# Design review: a minibinder against RsfS

The target was ribosomal silencing factor RsfS from the FCB group.

Target sequence: MTDQIPQTLEICTEILQSKKAEDLVMMDLREVSDFSDYFLICTANSGPHSRALADAVQEGMKAAGHPPWHIEGYQTQNWILYDFVDLVVHIFQAEARSFYGLERLWGDAPTRTFEEQSSLLESG

Starting binder sequence: MKISKEEALELIKELAEKQVDEFIEKKKDELGLKDEFIIFLIKFVLLRMALKSGLKLYREAKSAKEFKKGLEIVMEELKDVQPDVAKEIIEKQ

Modelled complex:
């Protein structure tokens, strides 16, 4: 009970996986920063893919009762940010993710990757 | 508390965005900030600081009036700390 994953993180991870987000990583910032509790970071393979991921996140999270608190970068598509208070979602195109190195700014934070996960779709 | 968490979050966002946008515009001219990524990152960090401080106030305040008064103080403190935070972010790259 003391190490419970927030619903926002679970729901958003499933959405991003279902839309084939690449290199999905979760960072747990609770012990290294007062800044945020969790980051969820992924790569889109194109501008249209970045838009599709962002739209799916916004729509799916809103339907689950978690409208975003703040949105940034939606128009440029290189780095789109959705702030859900408990969780901040970062959607990068590959060059932007590599060039800016956001993950290194909090390199002390525990991280989890999702590329080894079996993505079994629930019935449907 | 008479104000909902959702109402508090909206107020925090409104006040924080105003302060942060003014800070960014001023610092773009003063420091010659041209890197869109650095500007984006500074804005994001400052908004998160405002959010965390605002939510702490929301949990501790006994009334909407006390919350709003404390929030003004938090937003004023952002003005004083902002240059050091921006400098640290730039240097840690």

All structures were computed models, and all binding outcomes were predictions drawn from them rather than measurements.

## Phe40→Met

Phe40, on the binder's second helix, lay against target Glu72, Trp79 and Leu81. Changing it to methionine enhanced predicted binding, and this mutant became the working design. Met40 kept those contacts and also reached target Gly73, while binder Lys52 lost its salt bridge to target Asp37. A flexible side chain may have followed this surface better than a rigid ring.

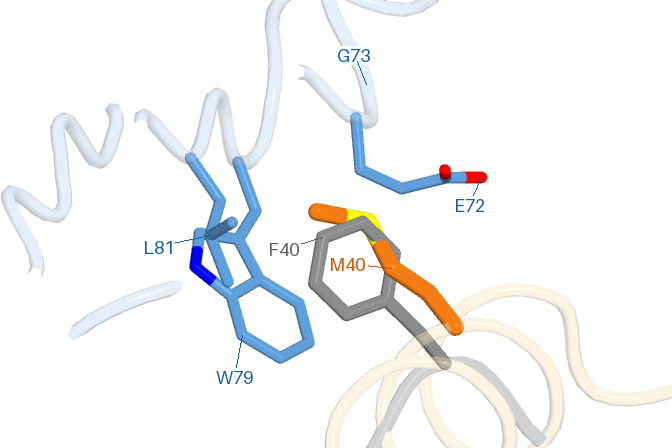
Phe40→Met, with the old side chain in gray, the new one in orange, and target Glu72, Gly73, Trp79 and Leu81 in blue. These views use one predicted model apiece and draw its polar contacts as dashes; some don't hold up in repeat predictions, and the text doesn't count them.

## Ile38→Gly and Glu76→Lys

Neither Ile38 on the binder's second helix nor Glu76 on its third had a lasting contact with the target. All told, the mutant was predicted to bind no differently from the working design, and it was not kept. The new residues also stayed clear of the target, although opposing effects could have been hidden within the pair.

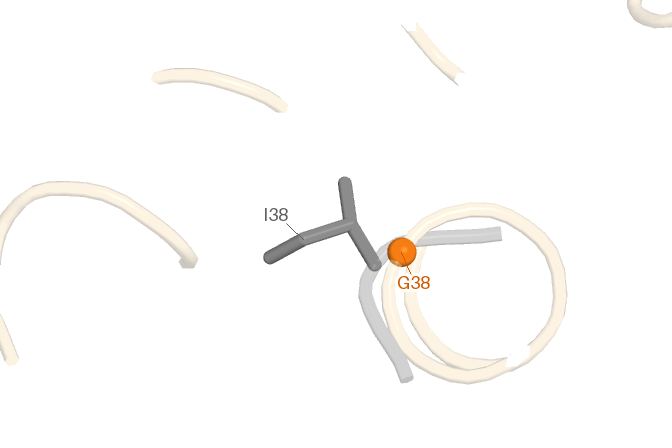
Ile38→Gly, with no target residue near enough to be drawn.

## Leu9→Ile and Phe44→Tyr

Leu9, on the binder's first helix, touched target Trp69 and Val85 and made a backbone hydrogen bond to Trp69. Phe44, on the second, sat among target Phe35, Phe39, Leu81, Val88 and His90. After both mutations, predicted affinity was far lower, and the working design stood.

Tyr44 hydrogen-bonded to target Asp83 and touched His70, but left Phe39, Val88 and His90. Ile9 lost target Val85, and binder Lys13 replaced Glu17 in bonding to target His70. Accommodating a hydroxyl may have pulled the ring out of its largely hydrophobic pocket, but neither mutation was tested alone.

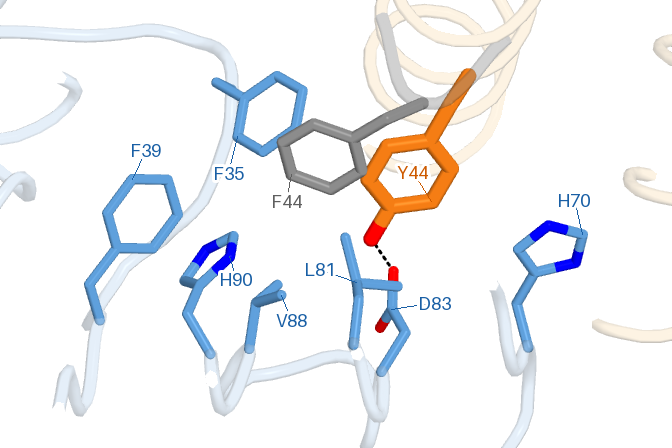
Phe44→Tyr among target Phe35, Phe39, His70, Leu81, Asp83, Val88 and His90.

## Phe44→Leu and Gln93→Asn

This mutant replaced the pocket-filling Phe44 and the binder's last residue, Gln93, which had no steady target contact. It came out level with the working design in the prediction and was set aside. Leu44 retained only target Leu81, binder Val45 lost target Phe35, and Asn93 grazed target Tyr100. The contacts did not explain why so much packing could be spared.

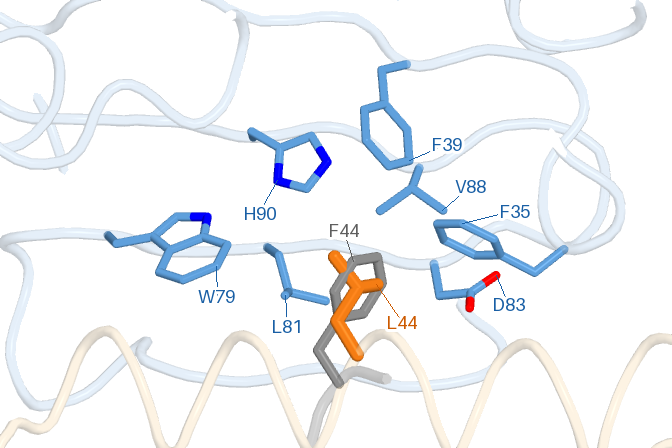
Phe44→Leu with target Phe35, Phe39, Trp79, Leu81, Asp83, Val88 and His90.

## Glu36→Gln and Phe37→Ile

At the start of the binder's second helix, Glu36 brushed target Thr76 and Phe37 rested on target Trp79 and Tyr100. Versus the working design, the mutant was predicted to bind about equally well, and it was not adopted. Both new residues kept the same partners, and binder Ile38 gained contact with target Tyr100. An aromatic ring seemed dispensable here.

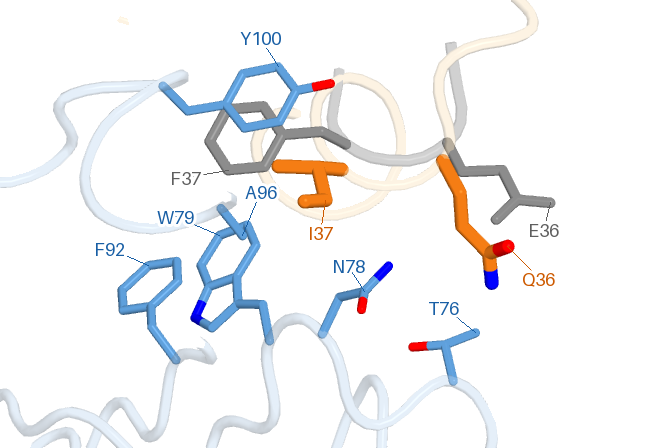
Glu36→Gln and Phe37→Ile near target Thr76, Asn78, Trp79 and Tyr100.

## Asp21→Asn

Asp21, on the binder's first helix, had no regular partner on the target. Replacing it with asparagine made essentially no difference to predicted binding, so the working design kept aspartate. Asn21 found no partner either, suggesting that this charge mattered little to the interface.

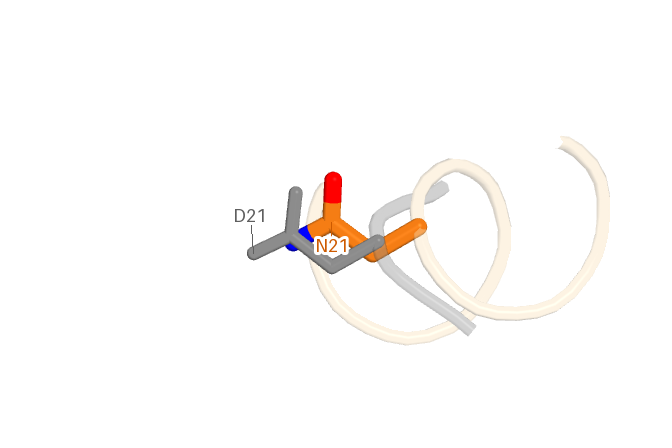
Asp21→Asn, with no target residue within drawing range.

## Asp21→Asn and Phe37→Asp

The same mutation was paired with aspartate in place of binder Phe37, the ring against target Trp79 and Tyr100. No net effect on predicted binding followed, and neither mutation was retained. Binder Asp37 lost Trp79, stayed against Tyr100 and hydrogen-bonded to target Asn78, while binder Leu41 also reached Tyr100. These gains may have offset the missing ring.

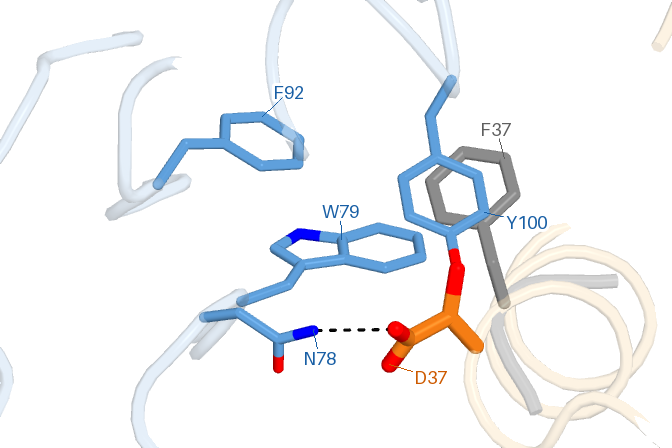
Phe37→Asp beside target Asn78, Trp79, Phe92 and Tyr100.

## Lys5→Arg and Asp35→Ser

Lys5, on the binder's first helix, had no steady target contact, and Asp35, in the loop before the second, only skimmed target Tyr100. Overall, this mutant was predicted to bind more strongly. It became the working design, carrying both mutations alongside Met40.

Arg5 lightly touched target Val85 and Asp86, while Ser35 made no lasting contact. Binder Glu17 lost its hydrogen bond to target His70 and lay near the like-charged target Glu72. Arginine's reach toward an acidic residue might have helped, but the contacts gave no clear explanation, and neither mutation could be credited alone.

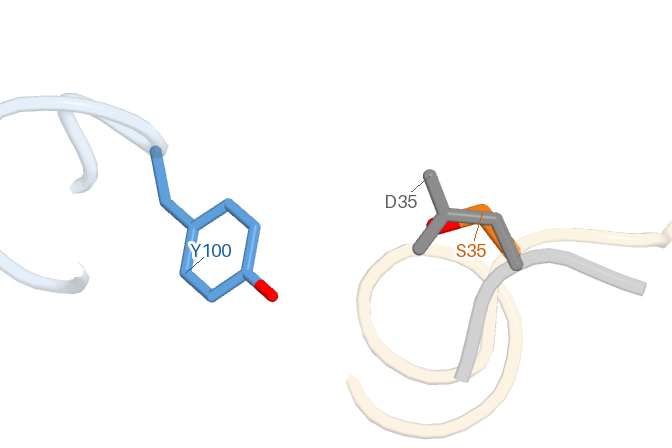
Asp35→Ser near target Tyr100.

## Met40→Tyr and Arg48→Leu

Binder Met40 now lay against target Glu72, Gly73 and Trp79. Farther along that helix, Arg48 formed a salt bridge with target Asp83, hydrogen-bonded to the backbones of target Phe35 and Val85, and pressed against Phe35, Ser36, Asp83 and Val88. The mutant fell far behind the working design in predicted binding and was dropped.

The modeled binder could not be placed reliably, so no new contacts could be assigned. Leucine cannot make arginine's polar bonds, which was a plausible cause, though the bulkier Tyr40 may have contributed.

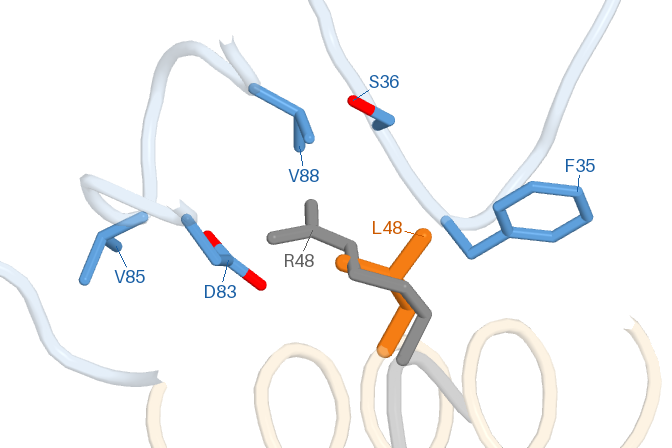
Arg48→Leu with target Phe35, Ser36, Asp83, Val85 and Val88.

## Ile38→Gly

Binder Ile38, still without a steady target contact, was now mutated alone. Versus the working design, the mutant was predicted to bind worse and was not kept. Gly38 made no contact, binder Leu41 lost target Leu105, and binder Glu17 regained its bond to target His70. Glycine may have loosened the helix, although its earlier neutral result alongside Glu76→Lys suggested that the cost depended on the surrounding sequence.

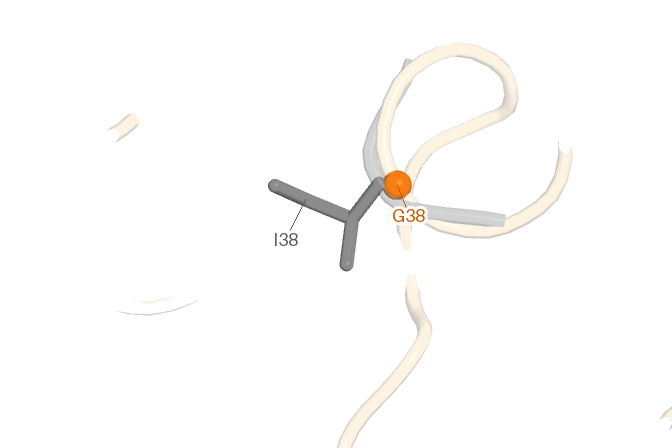
Ile38→Gly, with no target residue close enough to show.

## Asp84→Glu

Asp84, on the binder's third helix, did not engage the target. Lengthening it to glutamate made no appreciable difference to predicted binding, and the working design was unchanged. Glu84 preserved the charge and likewise lacked a partner, which probably explained the tolerance.

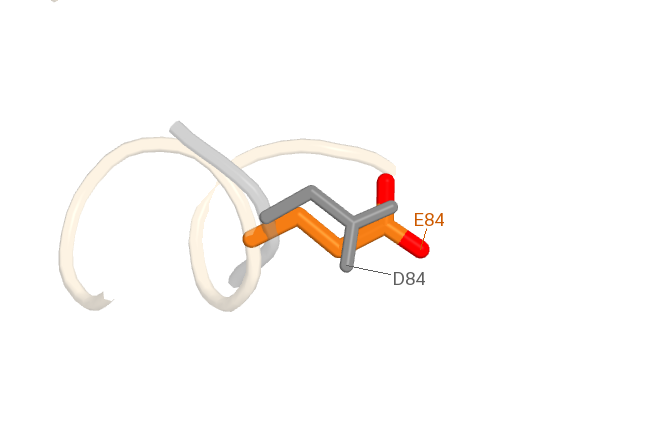
Asp84→Glu, with no target residue near enough to appear.

## Phe37→Pro

Proline replaced binder Phe37, which had leaned on target Trp79 and Tyr100. The predicted consequence was impaired binding, so phenylalanine stayed. Pro37 touched Tyr100 and made a backbone hydrogen bond to it but lost Trp79, while binder Leu41 lost target Leu105. Aspartate had given up Trp79 without penalty, so a shift of the neighboring helix may have mattered more.

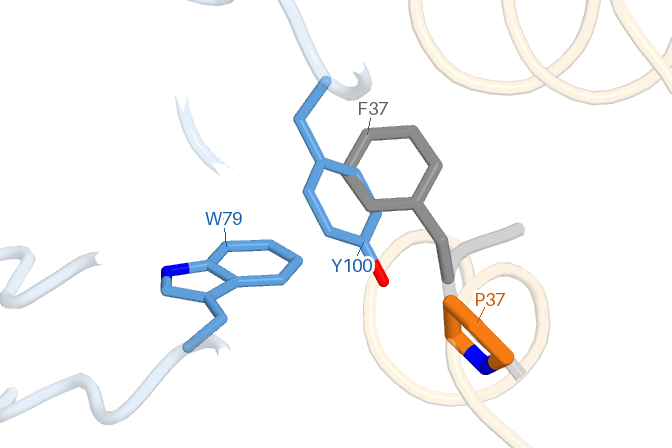
Phe37→Pro beside target Trp79 and Tyr100.

## Arg48→Glu

This mutation reversed the charge of binder Arg48, the partner of target Asp83 and the Phe35 and Val85 backbones. On balance, the mutant was predicted to bind more weakly and was discarded. Glu48 touched target Phe35 and hydrogen-bonded to Ser36, but lost the salt bridge and backbone bonds and put a negative charge beside Asp83. Those changes probably outweighed new contacts between binder Lys52 and target Asp34.

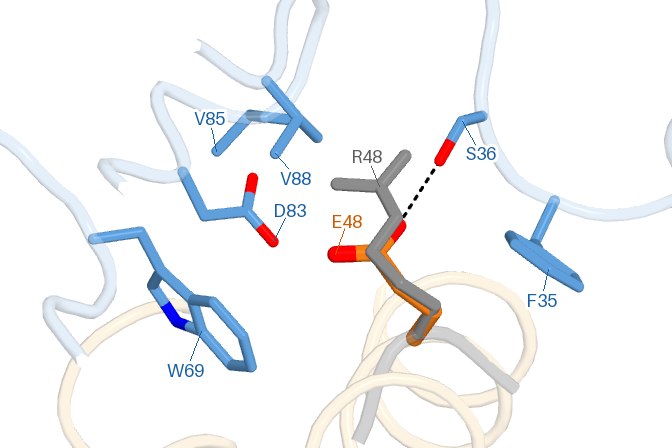
Arg48→Glu among target Phe35, Ser36, Trp69, Asp83, Val85 and Val88.

## Ile38→Gly and Asp84→Glu

Binder Ile38 and Asp84, both lacking steady target contacts, were mutated together. Predicted affinity was lower afterward, and the pair was not carried forward. Neither new residue engaged the target. The single mutants pointed to glycine as the likely cause, perhaps through helix flexibility, although binder Leu41 kept target Leu105 this time.

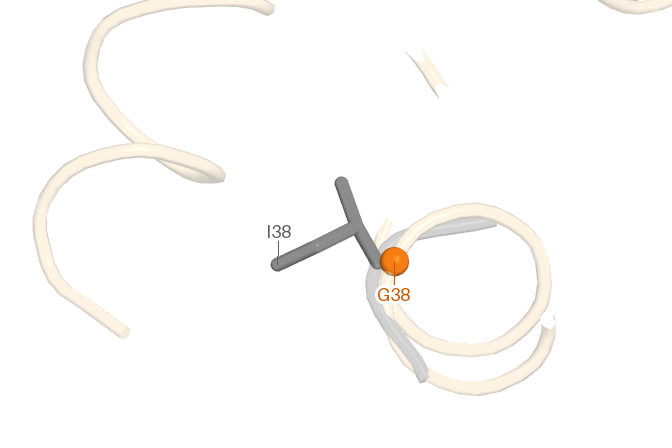
Ile38→Gly in the double mutant, with no target residue close enough to draw.

## Leu9→Val and Lys13→Leu

Binder Leu9 and Lys13 both lay against target Trp69; Leu9 also touched target Val85, and Lys13 hydrogen-bonded to the Trp69 backbone. The mutant came out behind the working design in the prediction and was set aside.

Val9 held Trp69 but lost Val85. Leu13 touched target Trp69 and His70 but could not supply lysine's hydrogen bond. Either loss could have explained the decline, which came despite a new salt bridge from binder Arg5 to target Asp86.

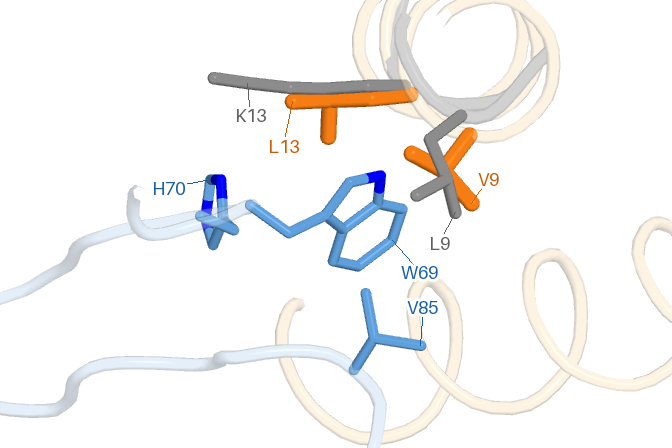
Leu9→Val and Lys13→Leu with target Trp69, His70 and Val85.

## Phe37→Glu and Asp84→Glu

Glutamate replaced both binder Phe37, against target Trp79 and Tyr100, and the noncontacting Asp84. Compared with the working design, the mutant was predicted to bind worse and was not adopted. Glu37 retained only Tyr100, and binder Leu41 lost target Leu105. Binder Val85 met target Trp106, while binder Lys92 approached the like-charged target Arg104. Since Asp84→Glu alone had been neutral, Glu37 was the likelier cause, possibly by disturbing nearby packing.

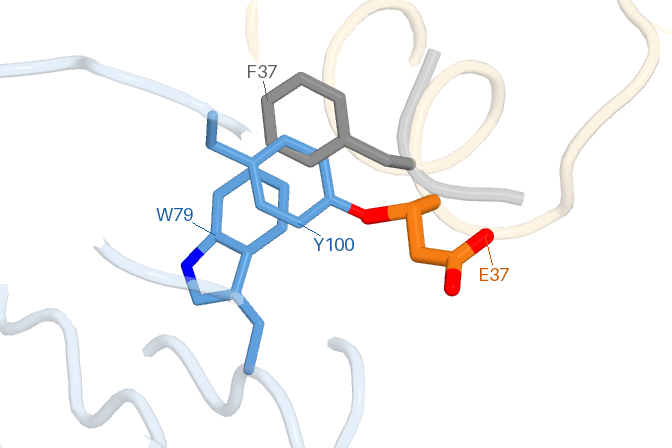
Phe37→Glu next to target Trp79 and Tyr100.

## Lys52→Arg

Lys52, on the binder's second helix, rested on target Phe35. Arginine there was predicted to impair binding, so lysine remained. Arg52 kept Phe35, touched target Asp34 and hydrogen-bonded to its backbone. Binder Glu17 and Gln93 also gained hydrogen bonds, to target His70 and the Tyr100 backbone respectively. These added contacts did not account for the result.

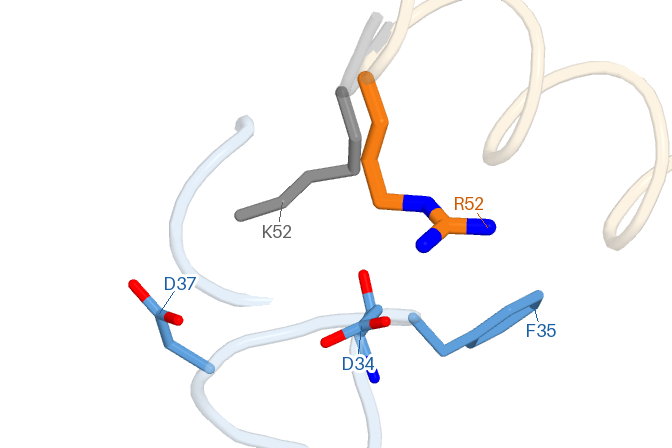
Lys52→Arg near target Asp34, Phe35 and Asp37.

## The design with Lys5→Arg, Asp35→Ser and Phe40→Met

The best design carried these three mutations. It was predicted to bind far better than the starting binder, and its interface was modeled with confidence.

Final binder sequence: MKISREEALELIKELAEKQVDEFIEKKKDELGLKSEFIIMLIKFVLLRMALKSGLKLYREAKSAKEFKKGLEIVMEELKDVQPDVAKEIIEKQ

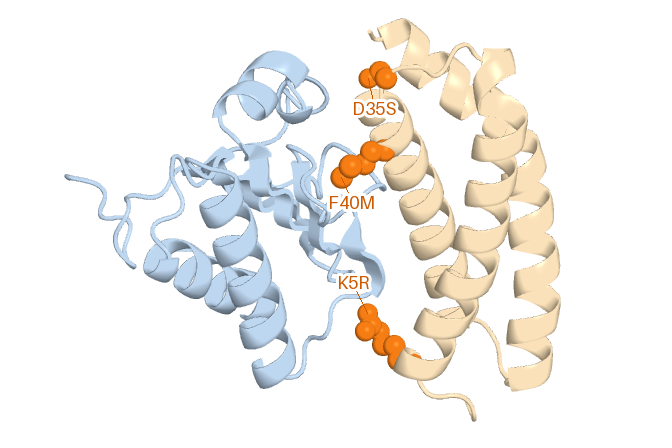
The whole final complex, with the target in pale blue, the binder in pale orange and the side chains that differ from the start as orange spheres.

## What the predictions favored

The binder's second helix carried most of the interface, laying Phe37, Met40, Leu41, Phe44, Val45, Leu47 and Leu51 across a target surface rich in aromatic and aliphatic residues. The predictions favored flexible methionine over phenylalanine at binder position 40 and a nonpolar side chain at 44, where leucine was tolerated and a double mutant containing tyrosine fared far worse. Position 37 accepted isoleucine or aspartate in earlier double mutants, but mutants with proline or glutamate later fell behind.

Among polar contacts, the predictions favored binder Arg48, which met both target Asp83 and the nearby backbone, while binder Lys43 paired with target Glu72 but was never varied. On the first helix, they favored keeping Leu9 and Lys13 against target Trp69. Binder Arg5 and Ser35 were supported only as a pair.

The predictions disfavored an acidic residue at binder position 48, the Tyr40 and Leu48 combination, arginine at 52 and, in the final sequence, glycine at 38. Extra hydrogen bonds alone were a poor guide, as several mutants gained them while losing predicted affinity.